The target is a DUF2007 domain-containing protein from Methanomicrobiaceae.

Target sequence: MVIRVHEQKDLIEKVKLVFSNYTDLDIVMGELASLGFLRTGGNPDILALENTELELYIHINIDNNEKILNYEVLTFDDIKKSLE

Starting antibody Fv, numbered sequentially along each chain: VH: QVQLTESGPGLVAPSQSLSITCTVSGFLVMFWDIHWVRQPPGKGLEWLVVIEYNDDEYYNSALKSRLSISKDNSKSQVFLKMNSLQTDDTAMYYCARGKTMLYWGQGTTLTVSS VL: DIELTQSPATLSVTPGDSVSLSCRASQSVGNHLHWYQQKSHESPRLLIKYTSVKLSGIPSRFSGSGSGTDFTLSINSVETEDFGMYFCQQSYSDVRTFGGGTKLEIK

Every structure described here, and every gain, loss or tie, is a computed prediction rather than a measurement.

## Mutant 1: heavy-chain position 31

Heavy-chain p.Phe31Leu ranks far lower than the starting design, which remains the parent sequence. Phe31, in CDR-H1, rests against target Met29, Ala33, Leu38 and Arg39, and its backbone hydrogen-bonds to Arg39. With leucine, no reliable binding mode emerges. Hydrophobicity alone seems insufficient here, and the broad, flat ring probably matters.

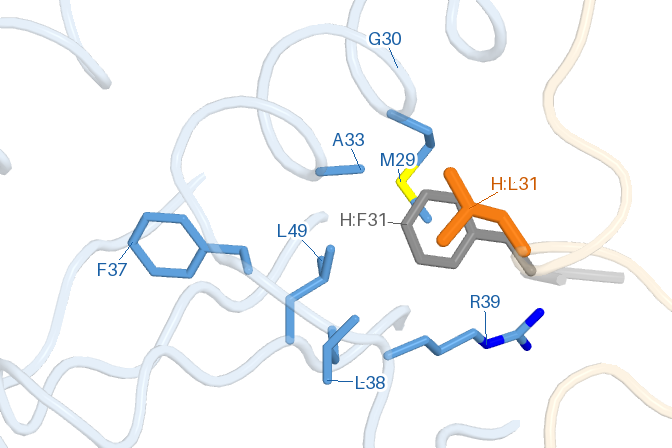
Heavy-chain p.Phe31Leu, with the old side chain gray, the new one orange, and target residues including Met29, Ala33 and Leu38 blue. Each close-up shows one of several predicted models, with close polar atoms joined by dashes; the text follows the consensus of the predictions, so the two can differ.

## Mutant 2: CDR-H2 and the CDR-L2 region

Heavy-chain p.Tyr53Phe with light-chain p.Lys49Arg/p.Tyr50Glu/p.Leu55Ile ranks about level with the parent sequence and is not kept. Phe53 still meets target Arg39 and Thr40 but leaves Gly41. In the light chain, Arg49 trades a hydrogen bond to the target Asn64 backbone for a salt bridge with Asp45, Glu50 gives up target Pro44, and Ile55 shifts from target Asn65 to Asn64. Gains and losses may cancel.

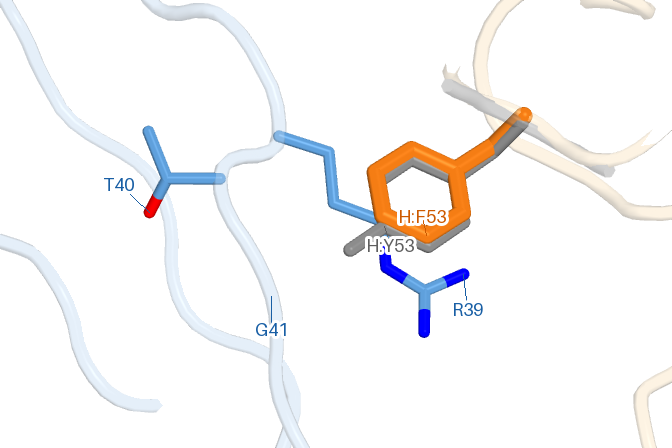
Heavy-chain p.Tyr53Phe beside target Arg39, Thr40 and Gly41.

## Mutant 3: light-chain position 53

Light-chain p.Val53Asn ranks higher and becomes the parent sequence. Valine lies against target Asn64, whereas asparagine only grazes it. Nearby, light-chain Ser56 exchanges packing for an additional hydrogen bond with target Asn65. A polar residue may suit the edge of this polar loop, although the contacts give no firm explanation.

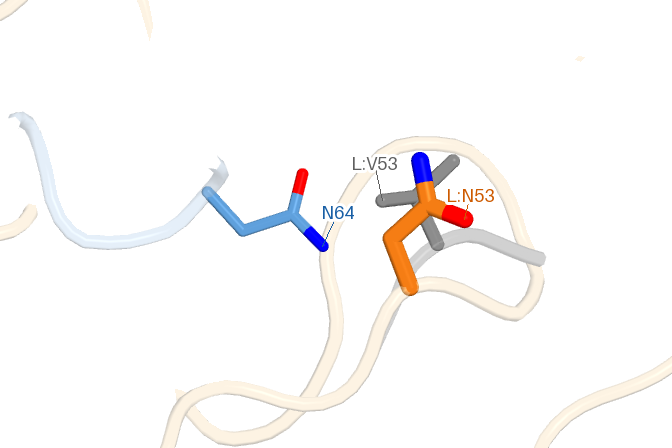
Light-chain p.Val53Asn beside target Asn64.

## Mutant 4: light-chain position 55

With light-chain p.Leu55Gln, the design ranks lower. Leucine packs against target Asn64 and Asn65, while glutamine hydrogen-bonds to Asn65 and the Asn64 backbone. Polar groups must shed water to form such bonds, so these probably fail to repay the lost packing.

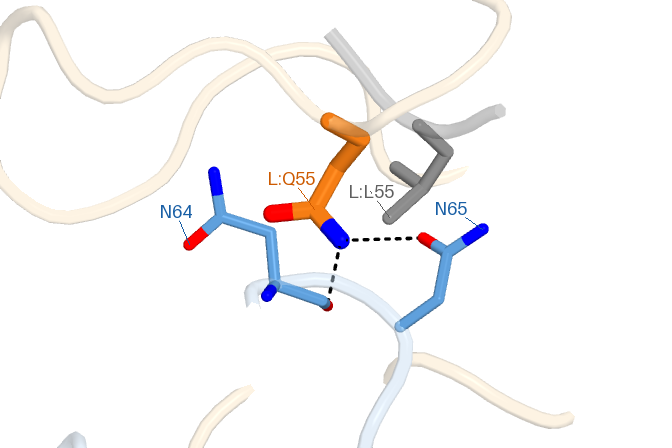
Light-chain p.Leu55Gln with target Asn64 and Asn65.

## Mutant 5: CDR-L2 and CDR-L3

Light-chain p.Ser52Asp/p.Asn53Thr/p.Lys54Leu/p.Tyr92Glu ranks far lower. Thr53 settles against target Asn64, position 54 loses its faint contact there, and light-chain Ser56 loses a hydrogen bond to target Asn65. Positions 52 and 92 make no lasting contact before or after. These small changes hardly explain the drop, though the shift toward negative charge may contribute.

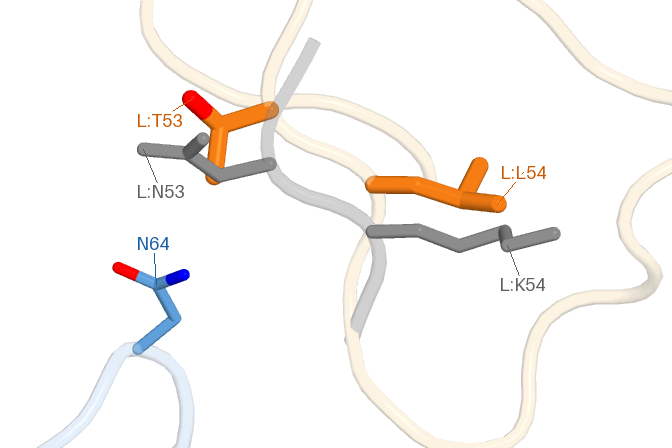
Light-chain p.Asn53Thr/p.Lys54Leu near target Asn64.

## Mutant 6: CDR-H1 and the CDR-L2 region

Heavy-chain p.Gly26Thr/p.Phe31Trp combined with light-chain p.Lys49Arg/p.Leu55Asp ranks far below the parent sequence. The complex cannot be placed reliably, so the new contacts are unknown. Tryptophan may crowd the site around target Met29, and aspartate puts a charge where leucine packs against target Asn64 and Asn65, but neither effect is isolated.

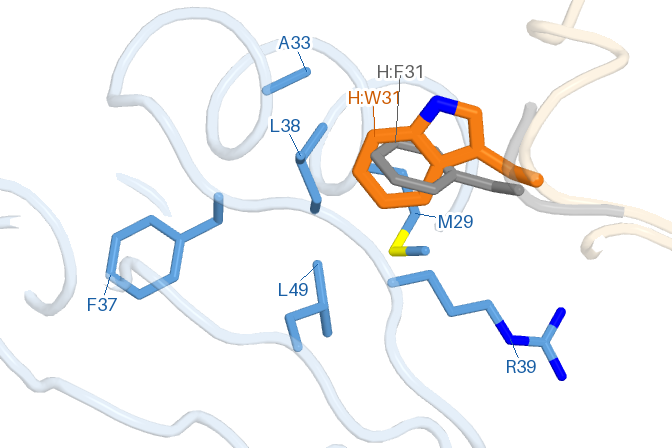
Heavy-chain p.Phe31Trp among target Met29, Ala33, Leu38 and Arg39.

## Mutant 7: a leucine in each chain

Pairing heavy-chain p.Leu102Gln with light-chain p.Leu55Met gives a mutant that ranks far lower. In the parent sequence, Leu102 covers target Asn65 and Glu66, and Leu55 covers target Asn64 and Asn65. The mutant has no dependable binding geometry, suggesting that this polar loop benefits from the nonpolar shape of at least one leucine.

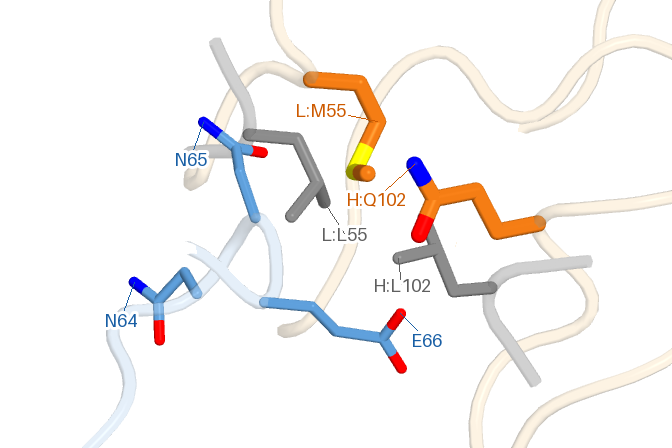
Heavy-chain p.Leu102Gln and light-chain p.Leu55Met along target Asn64, Asn65 and Glu66.

## Mutant 8: CDR-H2 and CDR-L3

Heavy-chain p.Tyr53Trp with light-chain p.Arg96Asn ranks higher, and both substitutions are carried forward. Tyr53 contacts target Arg39 and Gly41 in the parent sequence, and tryptophan spans Thr40 as well. Its larger ring plausibly covers this strand better. Light-chain position 96 has no stable target contact in either form, but an indirect contribution remains possible.

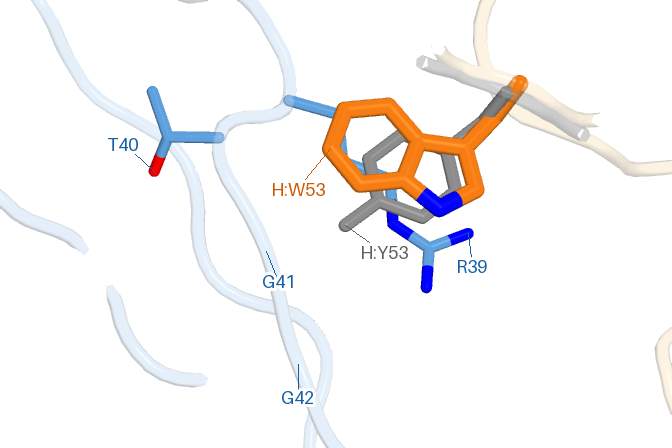
Heavy-chain p.Tyr53Trp beside target Arg39 through Gly42.

## Mutant 9: light-chain position 56

Light-chain p.Ser56Gly leaves the ranking essentially unchanged, and the parent sequence stays. Both residues hydrogen-bond to target Asn65 through their backbone, which probably explains why the side chain is dispensable.

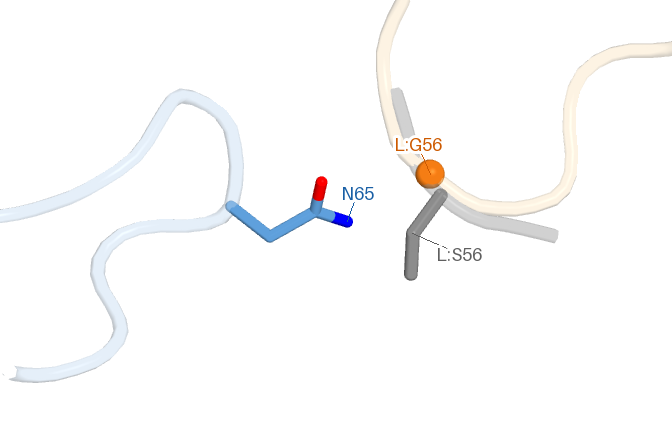
Light-chain p.Ser56Gly beside target Asn65.

## Mutant 10: CDR-H3 and two light-chain loops

Heavy-chain p.Gly98Ala with light-chain p.Lys54Arg/p.Ser56Gly/p.Ser91Asp ranks higher, and all four substitutions enter the parent sequence. Arg54 forms a backbone hydrogen bond to target Asn64, which lysine only brushes, and Gly56 retains the bond to target Asn65.

Ala98 and Asp91, like their predecessors, make no persistent target contact. Elsewhere, heavy-chain Trp32 gains packing against target Leu47, and heavy-chain Lys99 gains a hydrogen bond to the target Asn43 backbone while approaching the like-charged Arg39. A subtle loop adjustment could be responsible, but no single substitution can be credited.

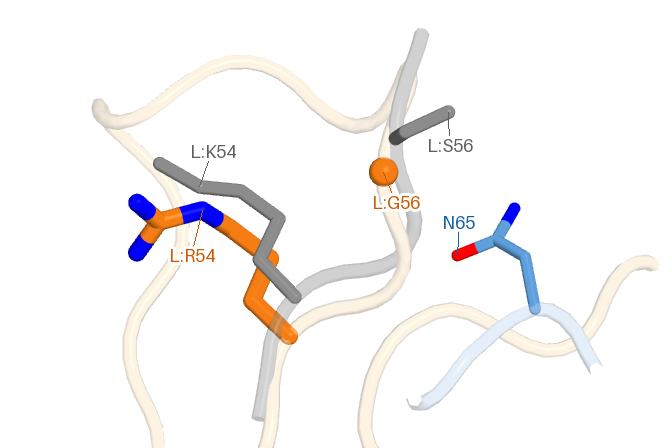
Light-chain p.Lys54Arg/p.Ser56Gly near target Asn65.

## Mutant 11: the CDR-H1 phenylalanines

Heavy-chain p.Phe27Tyr/p.Phe31Leu ranks far lower. In the parent sequence, Phe27 lies against target Asp26, and Phe31 now reaches target Leu49 alongside its earlier partners. No trustworthy arrangement is found for the mutant. Leu31 is the likelier cause, given its effect alone, so the role of Tyr27 stays open.

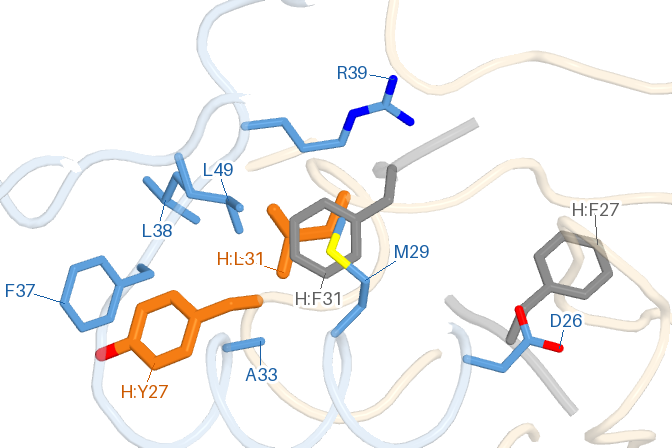
Heavy-chain p.Phe27Tyr/p.Phe31Leu with target Asp26, Met29, Leu38 and Leu49.

## Mutant 12: CDR-H1 and CDR-L2

The mutant carrying heavy-chain p.Phe27Ser/p.Phe31His and light-chain p.Tyr50Pro/p.Gly56Ala ranks far lower. His31 keeps the backbone bond to target Arg39 but packs against only Met29. Ser27 replaces packing with a hydrogen bond to target Asp26, Pro50 leaves target Pro44 and just skims Asn64, and Ala56 preserves the backbone bond to target Asn65.

Heavy-chain Trp32 also loses target Glu66, while heavy-chain Lys99 shifts from target Asn43 to bond with Pro44 and Asp45. The new polar contacts apparently cannot offset the lost aromatic packing.

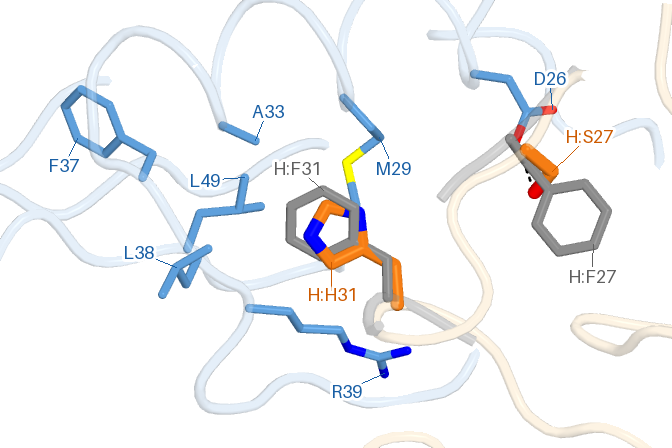
Heavy-chain p.Phe27Ser/p.Phe31His with target Asp26, Met29 and Arg39.

## Mutant 13: heavy-chain position 97

On its own, heavy-chain p.Arg97Ser ranks far lower. Arg97 forms salt bridges with target Asp26, in a helix, and Glu66, in a loop. Serine has neither the reach nor the charge to link them, a likely reason that no convincing complex is predicted.

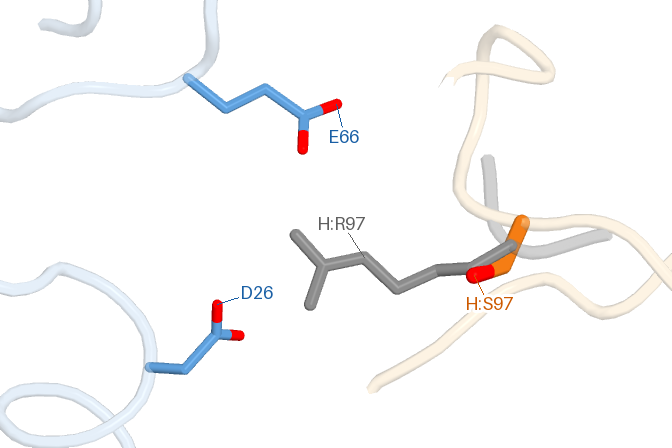
Heavy-chain p.Arg97Ser, overlaid on the pose of the parent sequence, with target Asp26 and Glu66.

## Mutant 14: CDR-H3 and CDR-L2

Heavy-chain p.Lys99Tyr/p.Thr100Gln together with light-chain p.Asn53Ala/p.Gly56Lys ranks far below the parent sequence. Its placement on the target is uncertain. Lys99 has the most to lose, since it hydrogen-bonds to the backbone of target Asn43 and Ile46 and lies against Pro44, Leu47 and Ile62. The other three positions make only glancing or backbone contacts, though they may share responsibility.

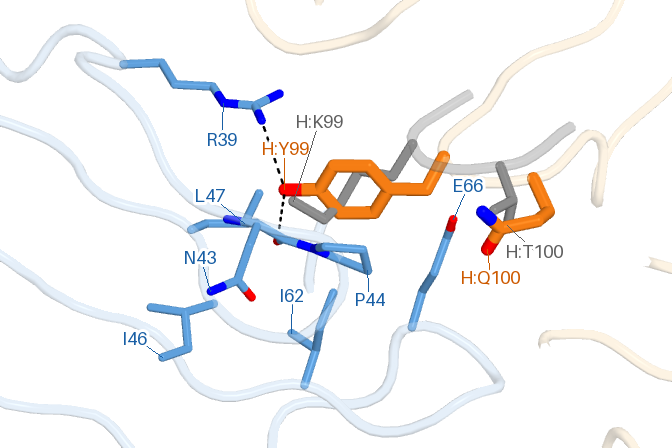
Heavy-chain p.Lys99Tyr/p.Thr100Gln near target Asn43, Ile46, Leu47 and Glu66.

## Mutant 15: heavy-chain position 28

Heavy-chain p.Leu28Met ranks about the same and is not retained. Leucine scarcely reaches target Gly30 and Ala33, while methionine rests on Ala33. This closer contact seems too peripheral to matter.

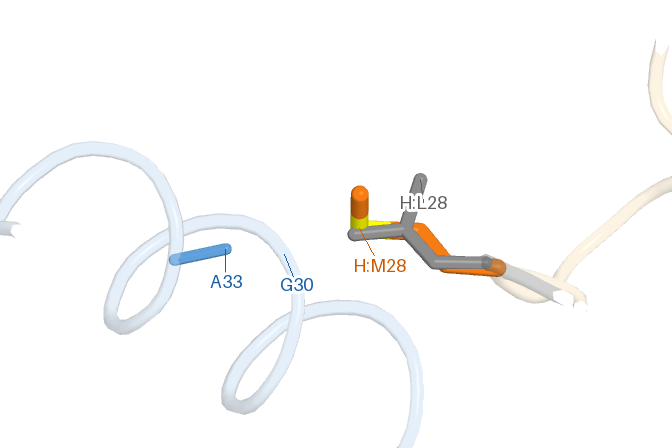
Heavy-chain p.Leu28Met beside target Gly30 and Ala33.

## Mutant 16: three loops together

With heavy-chain p.Phe31Val/p.Arg97Thr/p.Tyr103His and light-chain p.Tyr50Arg, the design ranks far lower. No reliable complex emerges. Phe31 and Arg97 are each sensitive to replacement alone, so losing their packing and salt bridges probably suffices. The cost of replacing Tyr50, on target Pro44, or Tyr103, at the fringe of target Asn65 and Glu66, cannot be separated out.

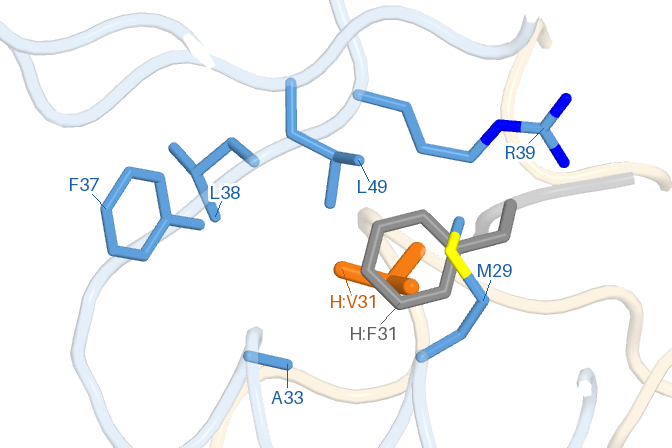
Heavy-chain p.Phe31Val among target Met29, Ala33, Leu38 and Leu49.

## Mutant 17: heavy-chain position 99

The charge reversal heavy-chain p.Lys99Asp ranks far lower. Lysine sits near target Arg39, so an acid might seem a better match. Yet aspartate loses the hydrogen bonds to target Asn43 and Ile46 and the surrounding packing, merely grazing Pro44 and Glu66. Heavy-chain Phe31, Trp32 and Leu102 also lose target Leu49, Leu47 and Asn65, respectively. Lysine's long aliphatic stem and hydrogen-donating tip appear to outweigh the nearby repulsion.

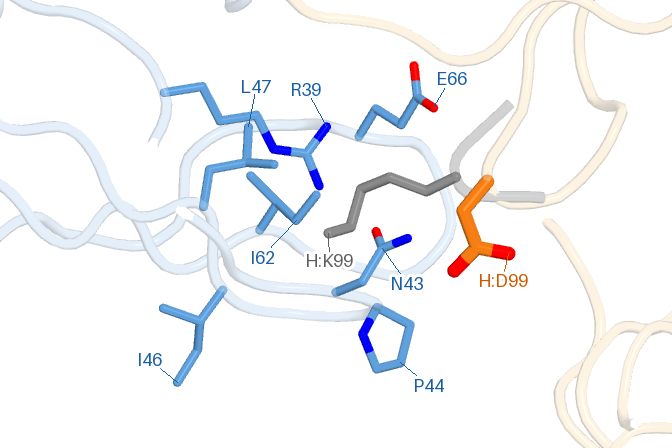
Heavy-chain p.Lys99Asp with target Arg39, Asn43, Pro44 and Ile46.

## What the target favors

Mutant 10 is the best design overall, ranking far higher than the start, with a confidently predicted interface.

Its sequence: VH: QVQLTESGPGLVAPSQSLSITCTVSGFLVMFWDIHWVRQPPGKGLEWLVVIEWNDDEYYNSALKSRLSISKDNSKSQVFLKMNSLQTDDTAMYYCARAKTMLYWGQGTTLTVSS VL: DIELTQSPATLSVTPGDSVSLSCRASQSVGNHLHWYQQKSHESPRLLIKYTSNRLGGIPSRFSGSGSGTDFTLSINSVETEDFGMYFCQQDYSDVNTFGGGTKLEIK

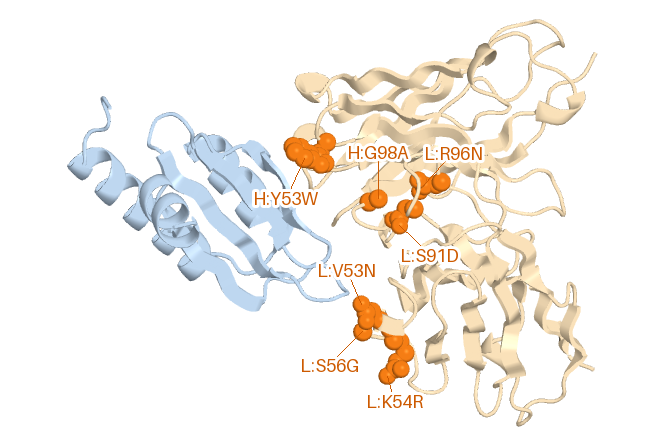
The final complex, with the target pale blue, the binder pale orange, and side chains that differ from the start as orange spheres.

The predictions most clearly favor three heavy-chain residues: phenylalanine at 31 for the hydrophobic patch around target Met29 and Leu38, arginine at 97 between target Asp26 and Glu66, and lysine at 99 reaching the backbone of target Asn43 and Ile46. Tryptophan at 53, over target Arg39 to Gly41, and leucine at 102 have support only from combined substitutions. Heavy-chain Phe27 and Trp32 and light-chain Tyr50 add aromatic packing whose individual value is untested.

Along target Asn64 and Asn65, the predictions favor light-chain leucine at 55, asparagine over valine at 53, and backbone hydrogen bonds from 54 and 56, with serine or glycine equally acceptable at 56. They disfavor shrinking heavy-chain Phe31, replacing the long basic side chains at heavy-chain 97 and 99, and trading established nonpolar packing for extra hydrogen bonds.